User: The target is 5-carboxymethyl-2-hydroxymuconate Delta-isomerase from Thiomicrorhabdus.

Target sequence: MPHIILEYSQDTIPDNVVKTMVSSAYDAVKSTGLFDEANLKVRAHPVTHYQLGLLDCGFIHVMCRIHSGKTDEQKRLLTQTVLKNLEGLFKGSVVITVEVVDMDKSTYAKALVSGES

Starting nanobody, numbered sequentially: QVQLQESGGGSVQAGGSLRLSCVASGSTDNVFLIDWYRQAPGKQRELVAGIFVNGETKYGDFVKGRFTISRDNAKNTVYLQMDSLKPEDTAVYYCAAGKFLRGGKTERYWGHGTQVTVSS

Nothing here is measured in a lab; the structures and the effect of every mutation are computed predictions.

The first mutation is N54H in the binder's CDR2, where N54 has no reliably placed contacts. Should this variant be considered a downgrade?

Advisor: Yes, a predicted downgrade. Neither design docks convincingly, so contacts cannot explain it. The starting sequence remains the baseline.

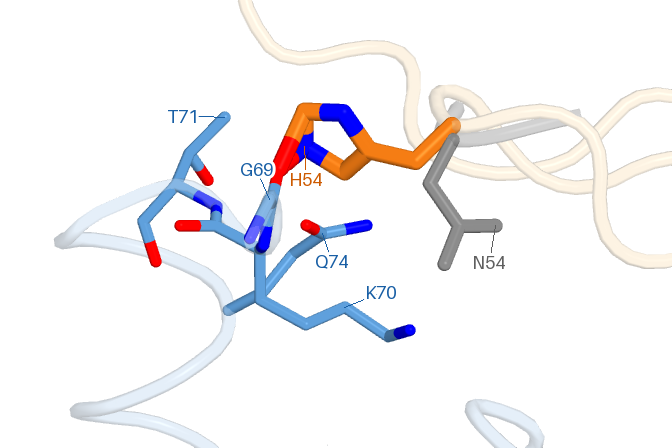
N54H near target K70, T71 and Q74, with the old binder laid onto the new pose, the old side chain gray, the new one orange and target residues blue. These views use one predicted model apiece and draw its polar contacts as dashes; the description keeps to bonds found in a majority of the models.

User: Neighboring V53 also lacks a definite partner. Does V53Y hold onto the target as well as the baseline?

Advisor: No, it is predicted to hold on less well. The binder still finds no settled position, leaving the reason unclear.

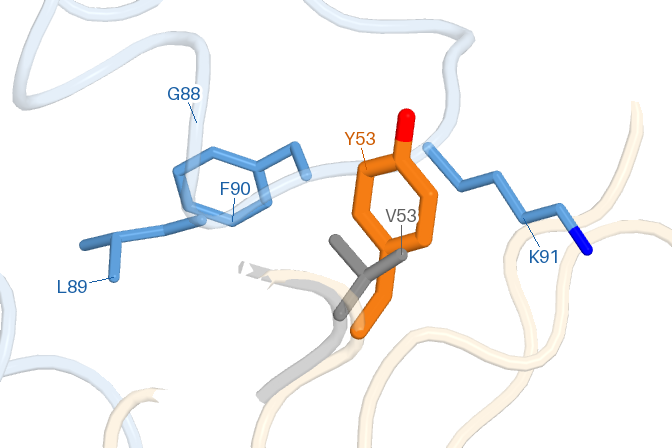
V53Y with target G88, L89, F90 and K91.

User: G104, in CDR3, has no dependable contacts either. Would swapping the baseline for G104R improve our hit?

Advisor: Yes, a large predicted improvement, and G104R becomes the baseline. The binder now docks in a defined way. R104 forms a salt bridge with target D11, hydrogen-bonds to Y50 at both side chain and backbone, and packs against T12, Y50 and C57. A long, positive side chain probably supplies an anchor that glycine cannot.

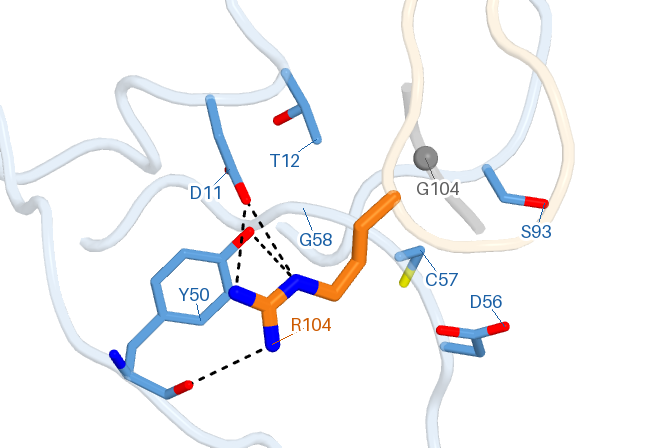
G104R with target D11, T12, Y50 and C57.

User: Next door, binder G103 only grazes target D56. Rate G103R as a modification to binding.

Advisor: Harmful, most likely. Despite its opposite charge, R103 still just brushes D56 in the model. It may cost the loop glycine's flexibility without earning a salt bridge.

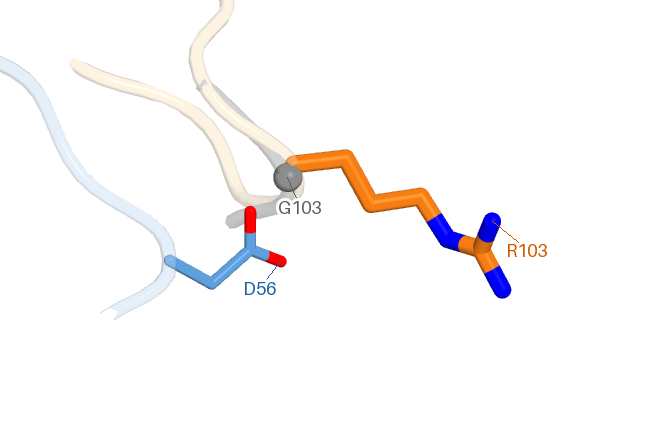
G103R with target D56.

User: Binder D35, in CDR1, hydrogen-bonds to target N16. Binder N54 bonds to the backbone of target G88 and lies against G88 and L89. Does D35R with N54G gain or lose affinity?

Advisor: It is predicted to lose a great deal, and the docking becomes uncertain. Arginine may be too long for the N16 bond, and glycine has no side chain to offer G88, but the two effects cannot be separated.

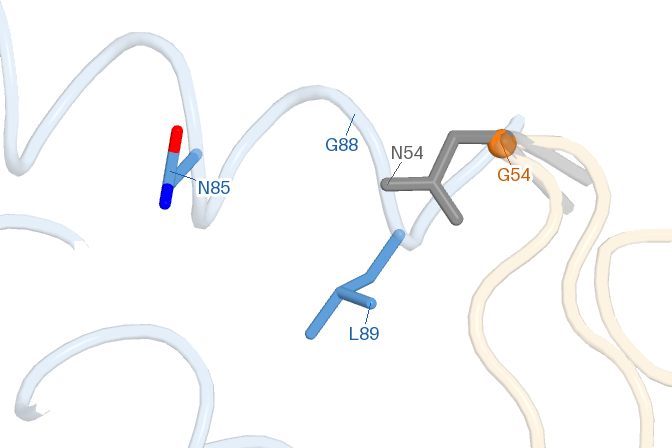
N54G with target N85, G88 and L89, the variant laid onto the earlier design's pose.

User: Binder N30 rests on target G92, and binder R108 skims target N16. Is N30D with R108S a downgrade from the baseline?

Advisor: Yes, a predicted downgrade. D30 leaves G92 and only grazes target K91, while S108 makes no lasting contact. Either loss could be responsible.

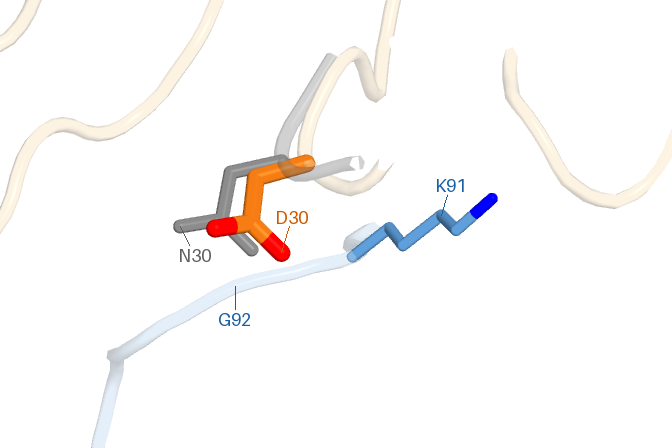
N30D with target K91 and G92.

User: Binder E56, in CDR2, packs against target L89 and sits near the like charge of target D27. Does E56R hold on as well as before?

Advisor: No, its predicted hold is far weaker, with no trustworthy pose. Reversing the charge looks suitable for D27, so the baseline contacts don't explain this. Possibly the arginine puts too much positive charge beside binder K58.

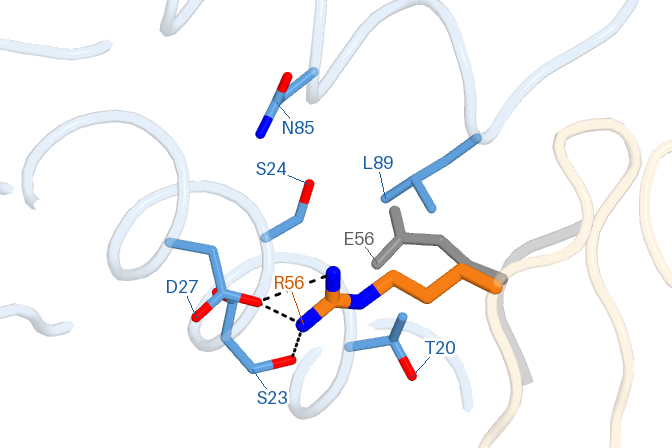
E56R with target S23, S24, D27 and L89.

User: Binder V31, in CDR1, makes slight contact with target K91. Would V31I improve our hit?

Advisor: No, a large predicted setback, and the binder loses its defined placement. So marginal a contact doesn't account for that; the extra carbon might disturb the loop's shape.

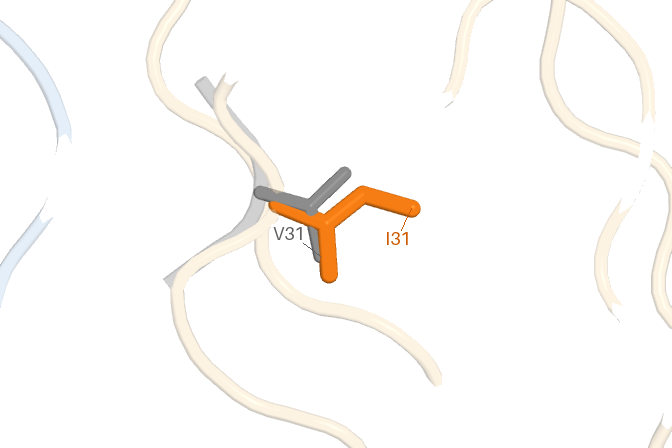
V31I, with no target residue close enough to be drawn.

User: Back to binder G103 and its glancing contact with target D56. How does G103Y rate?

Advisor: Most likely very harmful. Y103 packs against D56 and hydrogen-bonds to it through its own backbone, so added contacts are no guarantee. With both arginine and tyrosine faring worse, the loop probably needs glycine's small size or backbone freedom beside R104.

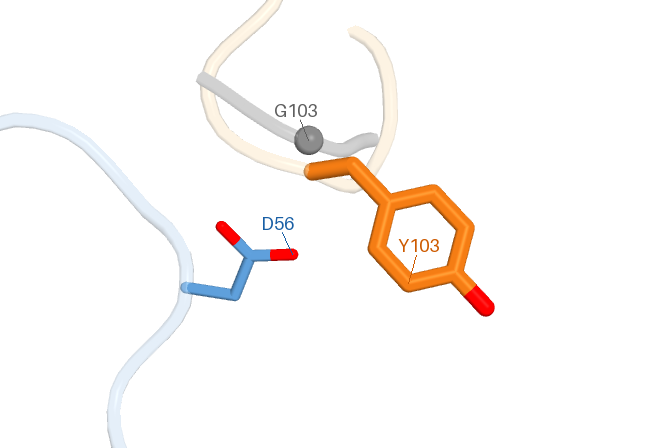
G103Y with target D56.

User: Binder F100, in CDR3, sits against target I13, F90 and G92. Explain whether F100Y gains or loses affinity.

Advisor: It loses much of its predicted affinity and no longer docks reliably. The only addition is a hydroxyl, which may be hard to accommodate in this snug, largely nonpolar spot.

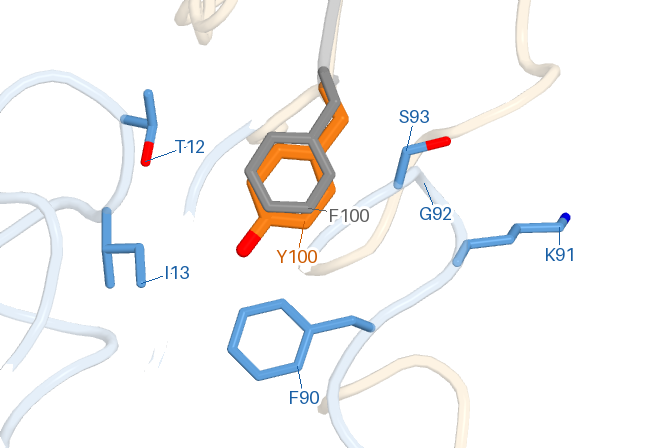
F100Y with target I13, F90 and G92.

User: Binder D29, in CDR1, is just within reach of target K91. Should D29N count as a downgrade?

Advisor: Yes, a large one in the prediction, with no settled pose. Asparagine keeps the shape but drops the charge, so attraction to K91 may matter more than the faint contact suggests.

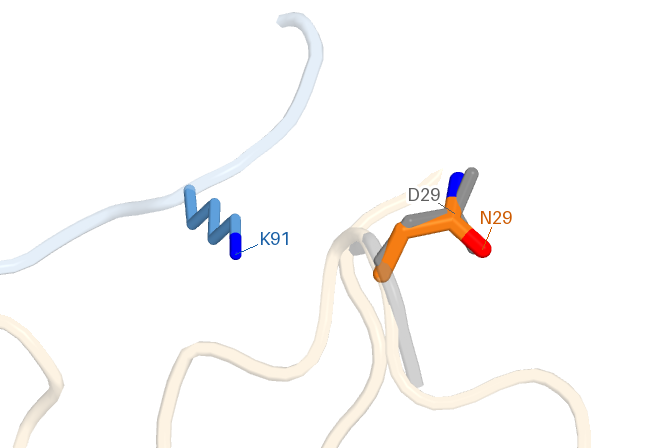
D29N with target K91, the variant laid onto the earlier design's pose.

User: Now E56R comes with K58Q. In the baseline, binder E56 lies on target L89 near D27, and binder K58 hydrogen-bonds to the backbone of target N16. Does this variant hold on as well?

Advisor: Yes, and even better, by prediction, so both mutations join the baseline. R56 forms a salt bridge with target D27, hydrogen-bonds to S23 and packs along T20, S24 and L89. Q58 hydrogen-bonds to target T20, and binder D61 gains a salt bridge with target K19.

Since E56R alone fares badly, K58Q evidently changes what position 56 can do, perhaps by removing a neighboring positive charge. K58Q is not tested alone, so its own share is unknown.

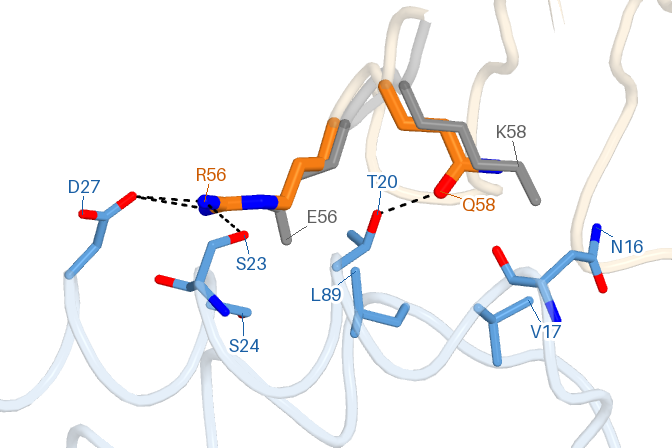
E56R and K58Q with target N16, T20, S23, S24 and D27.

User: Binder F52 packs against target V17, T20 and L89, and R56 has the contacts just described, including the D27 bridge. Would F52W with R56H improve our hit?

Advisor: No, a major predicted setback that leaves the docking undefined. Tryptophan may overfill the site, and the shorter, mostly neutral histidine is unlikely to keep the bridge. Either could be the cause.

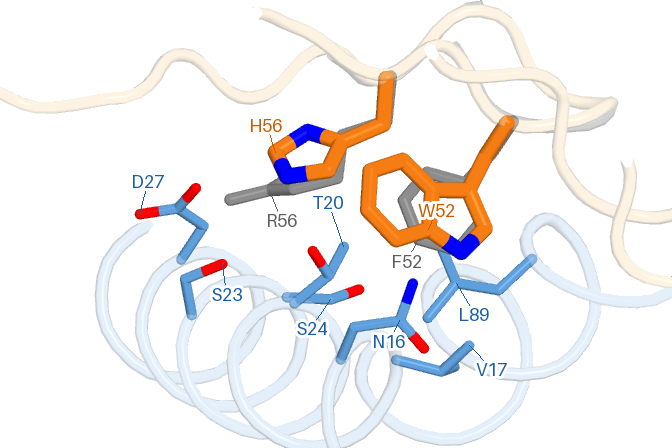
F52W and R56H with target V17, T20, D27 and L89.

User: Binder N54 bonds to target G88 through both backbone and side chain and packs on G88 and L89, while binder R108 grazes target N16. Rate N54M with R108F.

Advisor: Strongly harmful, most likely. M54 keeps the backbone bond and packing at G88 but loses the side-chain bond and L89. F108 settles on target P14. Losing asparagine's amide is a plausible cost, though R108F may contribute too.

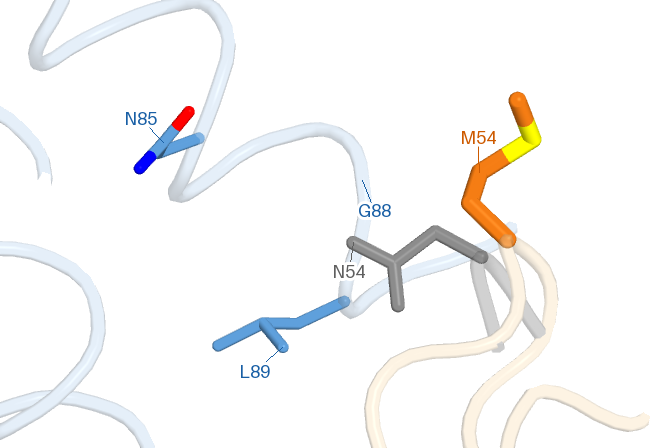
N54M with target N85, G88 and L89.

User: Binder F32, in CDR1, touches target P14, F90 and K91, and binder F100 touches target F90 and G92. Does F32N with F100W gain or lose affinity?

Advisor: Predicted affinity drops sharply. N32 keeps F90 and K91 and bonds to the K91 backbone, but leaves P14. W100 extends to target I13 and P14. Elsewhere, binder R56 gains a hydrogen bond to target S24, and binder T106 loses one to the target T12 backbone. Poorer nonpolar packing at 32 or crowding at 100 could each be at fault.

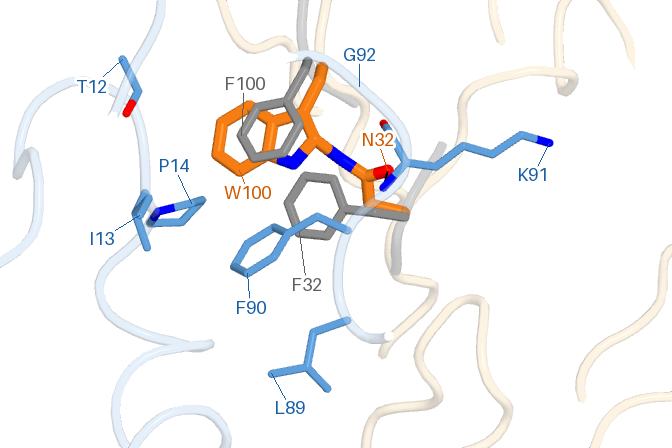
F32N and F100W with target I13, P14, F90, K91 and G92.

User: With binder F32 still on target P14, F90 and K91, is F32I alone a downgrade?

Advisor: Yes, a large predicted downgrade. I32 keeps F90 and K91 but misses P14. Binder R104 loses a hydrogen bond to target Y50, while binder R56 picks up target S24 and binder F100 picks up target T12 and S93. Being hydrophobic seems insufficient here; the ring's breadth probably matters.

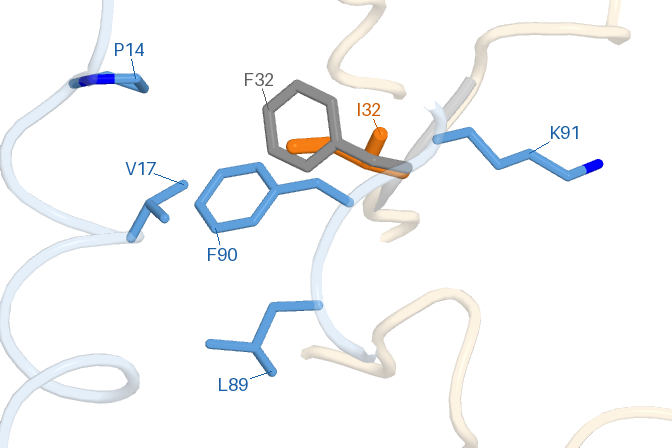
F32I with target P14, F90 and K91.

User: Binder R104 bridges to target D11, hydrogen-bonds to Y50 and packs against T12, Y50, D56 and C57. Does R104W hold on as well?

Advisor: No, it is expected to hold on less well. W104 packs on target T12, D56, C57 and G58 but gives up D11 and Y50. Bulk apparently replaces only part of what arginine's charge and hydrogen bonding provide.

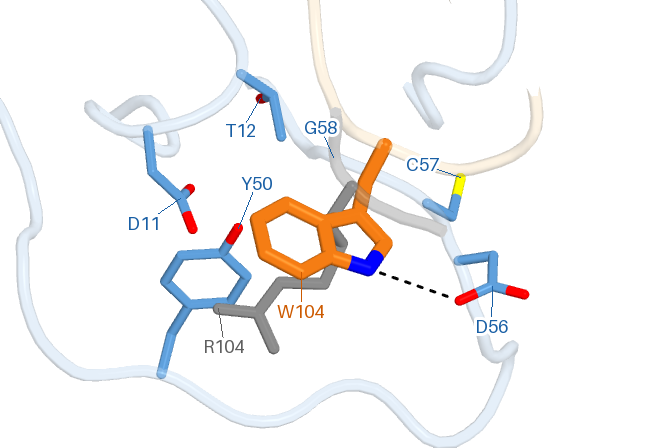
R104W with target D11, T12, Y50 and C57.

User: Binder G98, in CDR3, makes no consistent contact with the target. Would G98L improve our hit?

Advisor: Yes, a predicted improvement, and it joins the baseline. L98 packs against target P14, while binder F32 shifts from P14 to V17. Binder Q58 gains a hydrogen bond to target N16 as binder Y37 loses one. Binder F100 reaches target V94, and R104 comes off target T12. Leucine probably fills a nonpolar gap and lets its neighbors resettle.

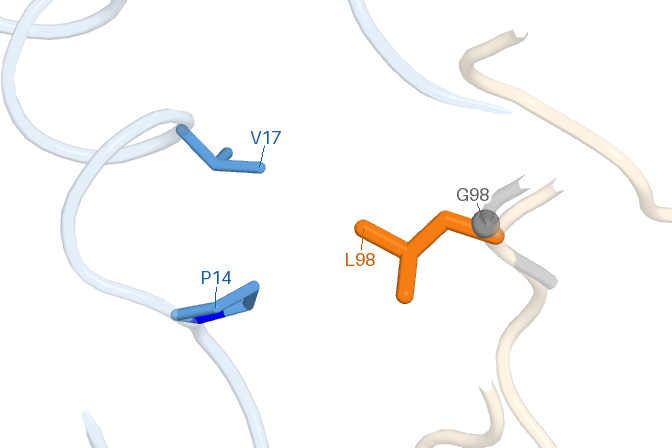
G98L with target P14 and V17.

User: Binder V53 lies against target L89, F90 and K91, and binder F100 against target T12, F90, G92 and V94. Rate V53K with F100W.

Advisor: Very harmful, most likely. K53 trades valine's packing for a like charge near K91, while W100 keeps its contacts and adds target S93. Binder N30 loses target G92, and Q58 loses a bond to target N16. Repulsion is plausible, but F100W appears only in pairs and cannot be cleared.

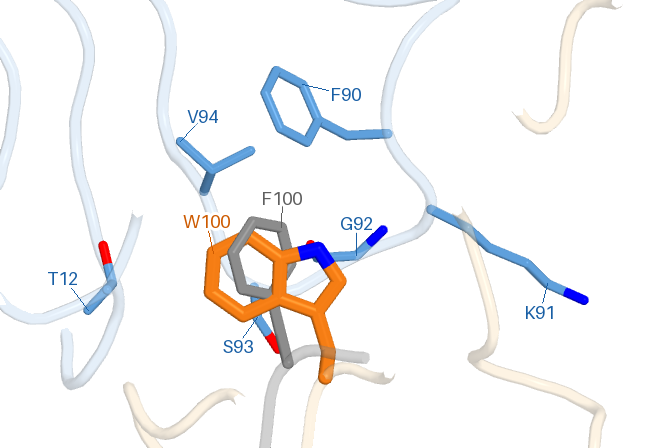
F100W with target T12, F90, G92, S93 and V94.

User: Which design is best overall, and what does this target want from a binder?

Advisor: The best carries G104R, E56R, K58Q and G98L. It is predicted to bind far better than the start, with a confidently modelled interface.

Final sequence: QVQLQESGGGSVQAGGSLRLSCVASGSTDNVFLIDWYRQAPGKQRELVAGIFVNGRTQYGDFVKGRFTISRDNAKNTVYLQMDSLKPEDTAVYYCAALKFLRGRKTERYWGHGTQVTVSS

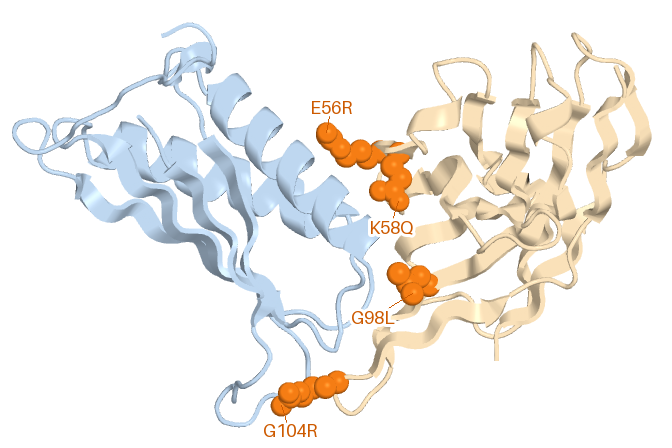
The final complex, with the target pale blue, the binder pale orange and side chains that differ from the start as orange spheres.

The predictions favor two arginine anchors on the binder: R104 at target D11 and Y50, and R56 at target D27, S23 and S24, provided it is accompanied by neutral Q58. Between them, binder F32, F52, V53, L98 and F100 cover a largely nonpolar surface formed by target P14, V17, L89, F90 and V94. Polar contacts complete the fit: binder N54 with target G88, D29 with K91, T106 with T12, and D35, Q58 and R108 with N16.

The predictions argue against replacing the phenylalanines at 32 and 100, enlarging V31 or G103, neutralizing D29, or introducing R56 while K58 remains. A positive charge facing target K91 is also suspect, though that evidence comes from a paired mutation.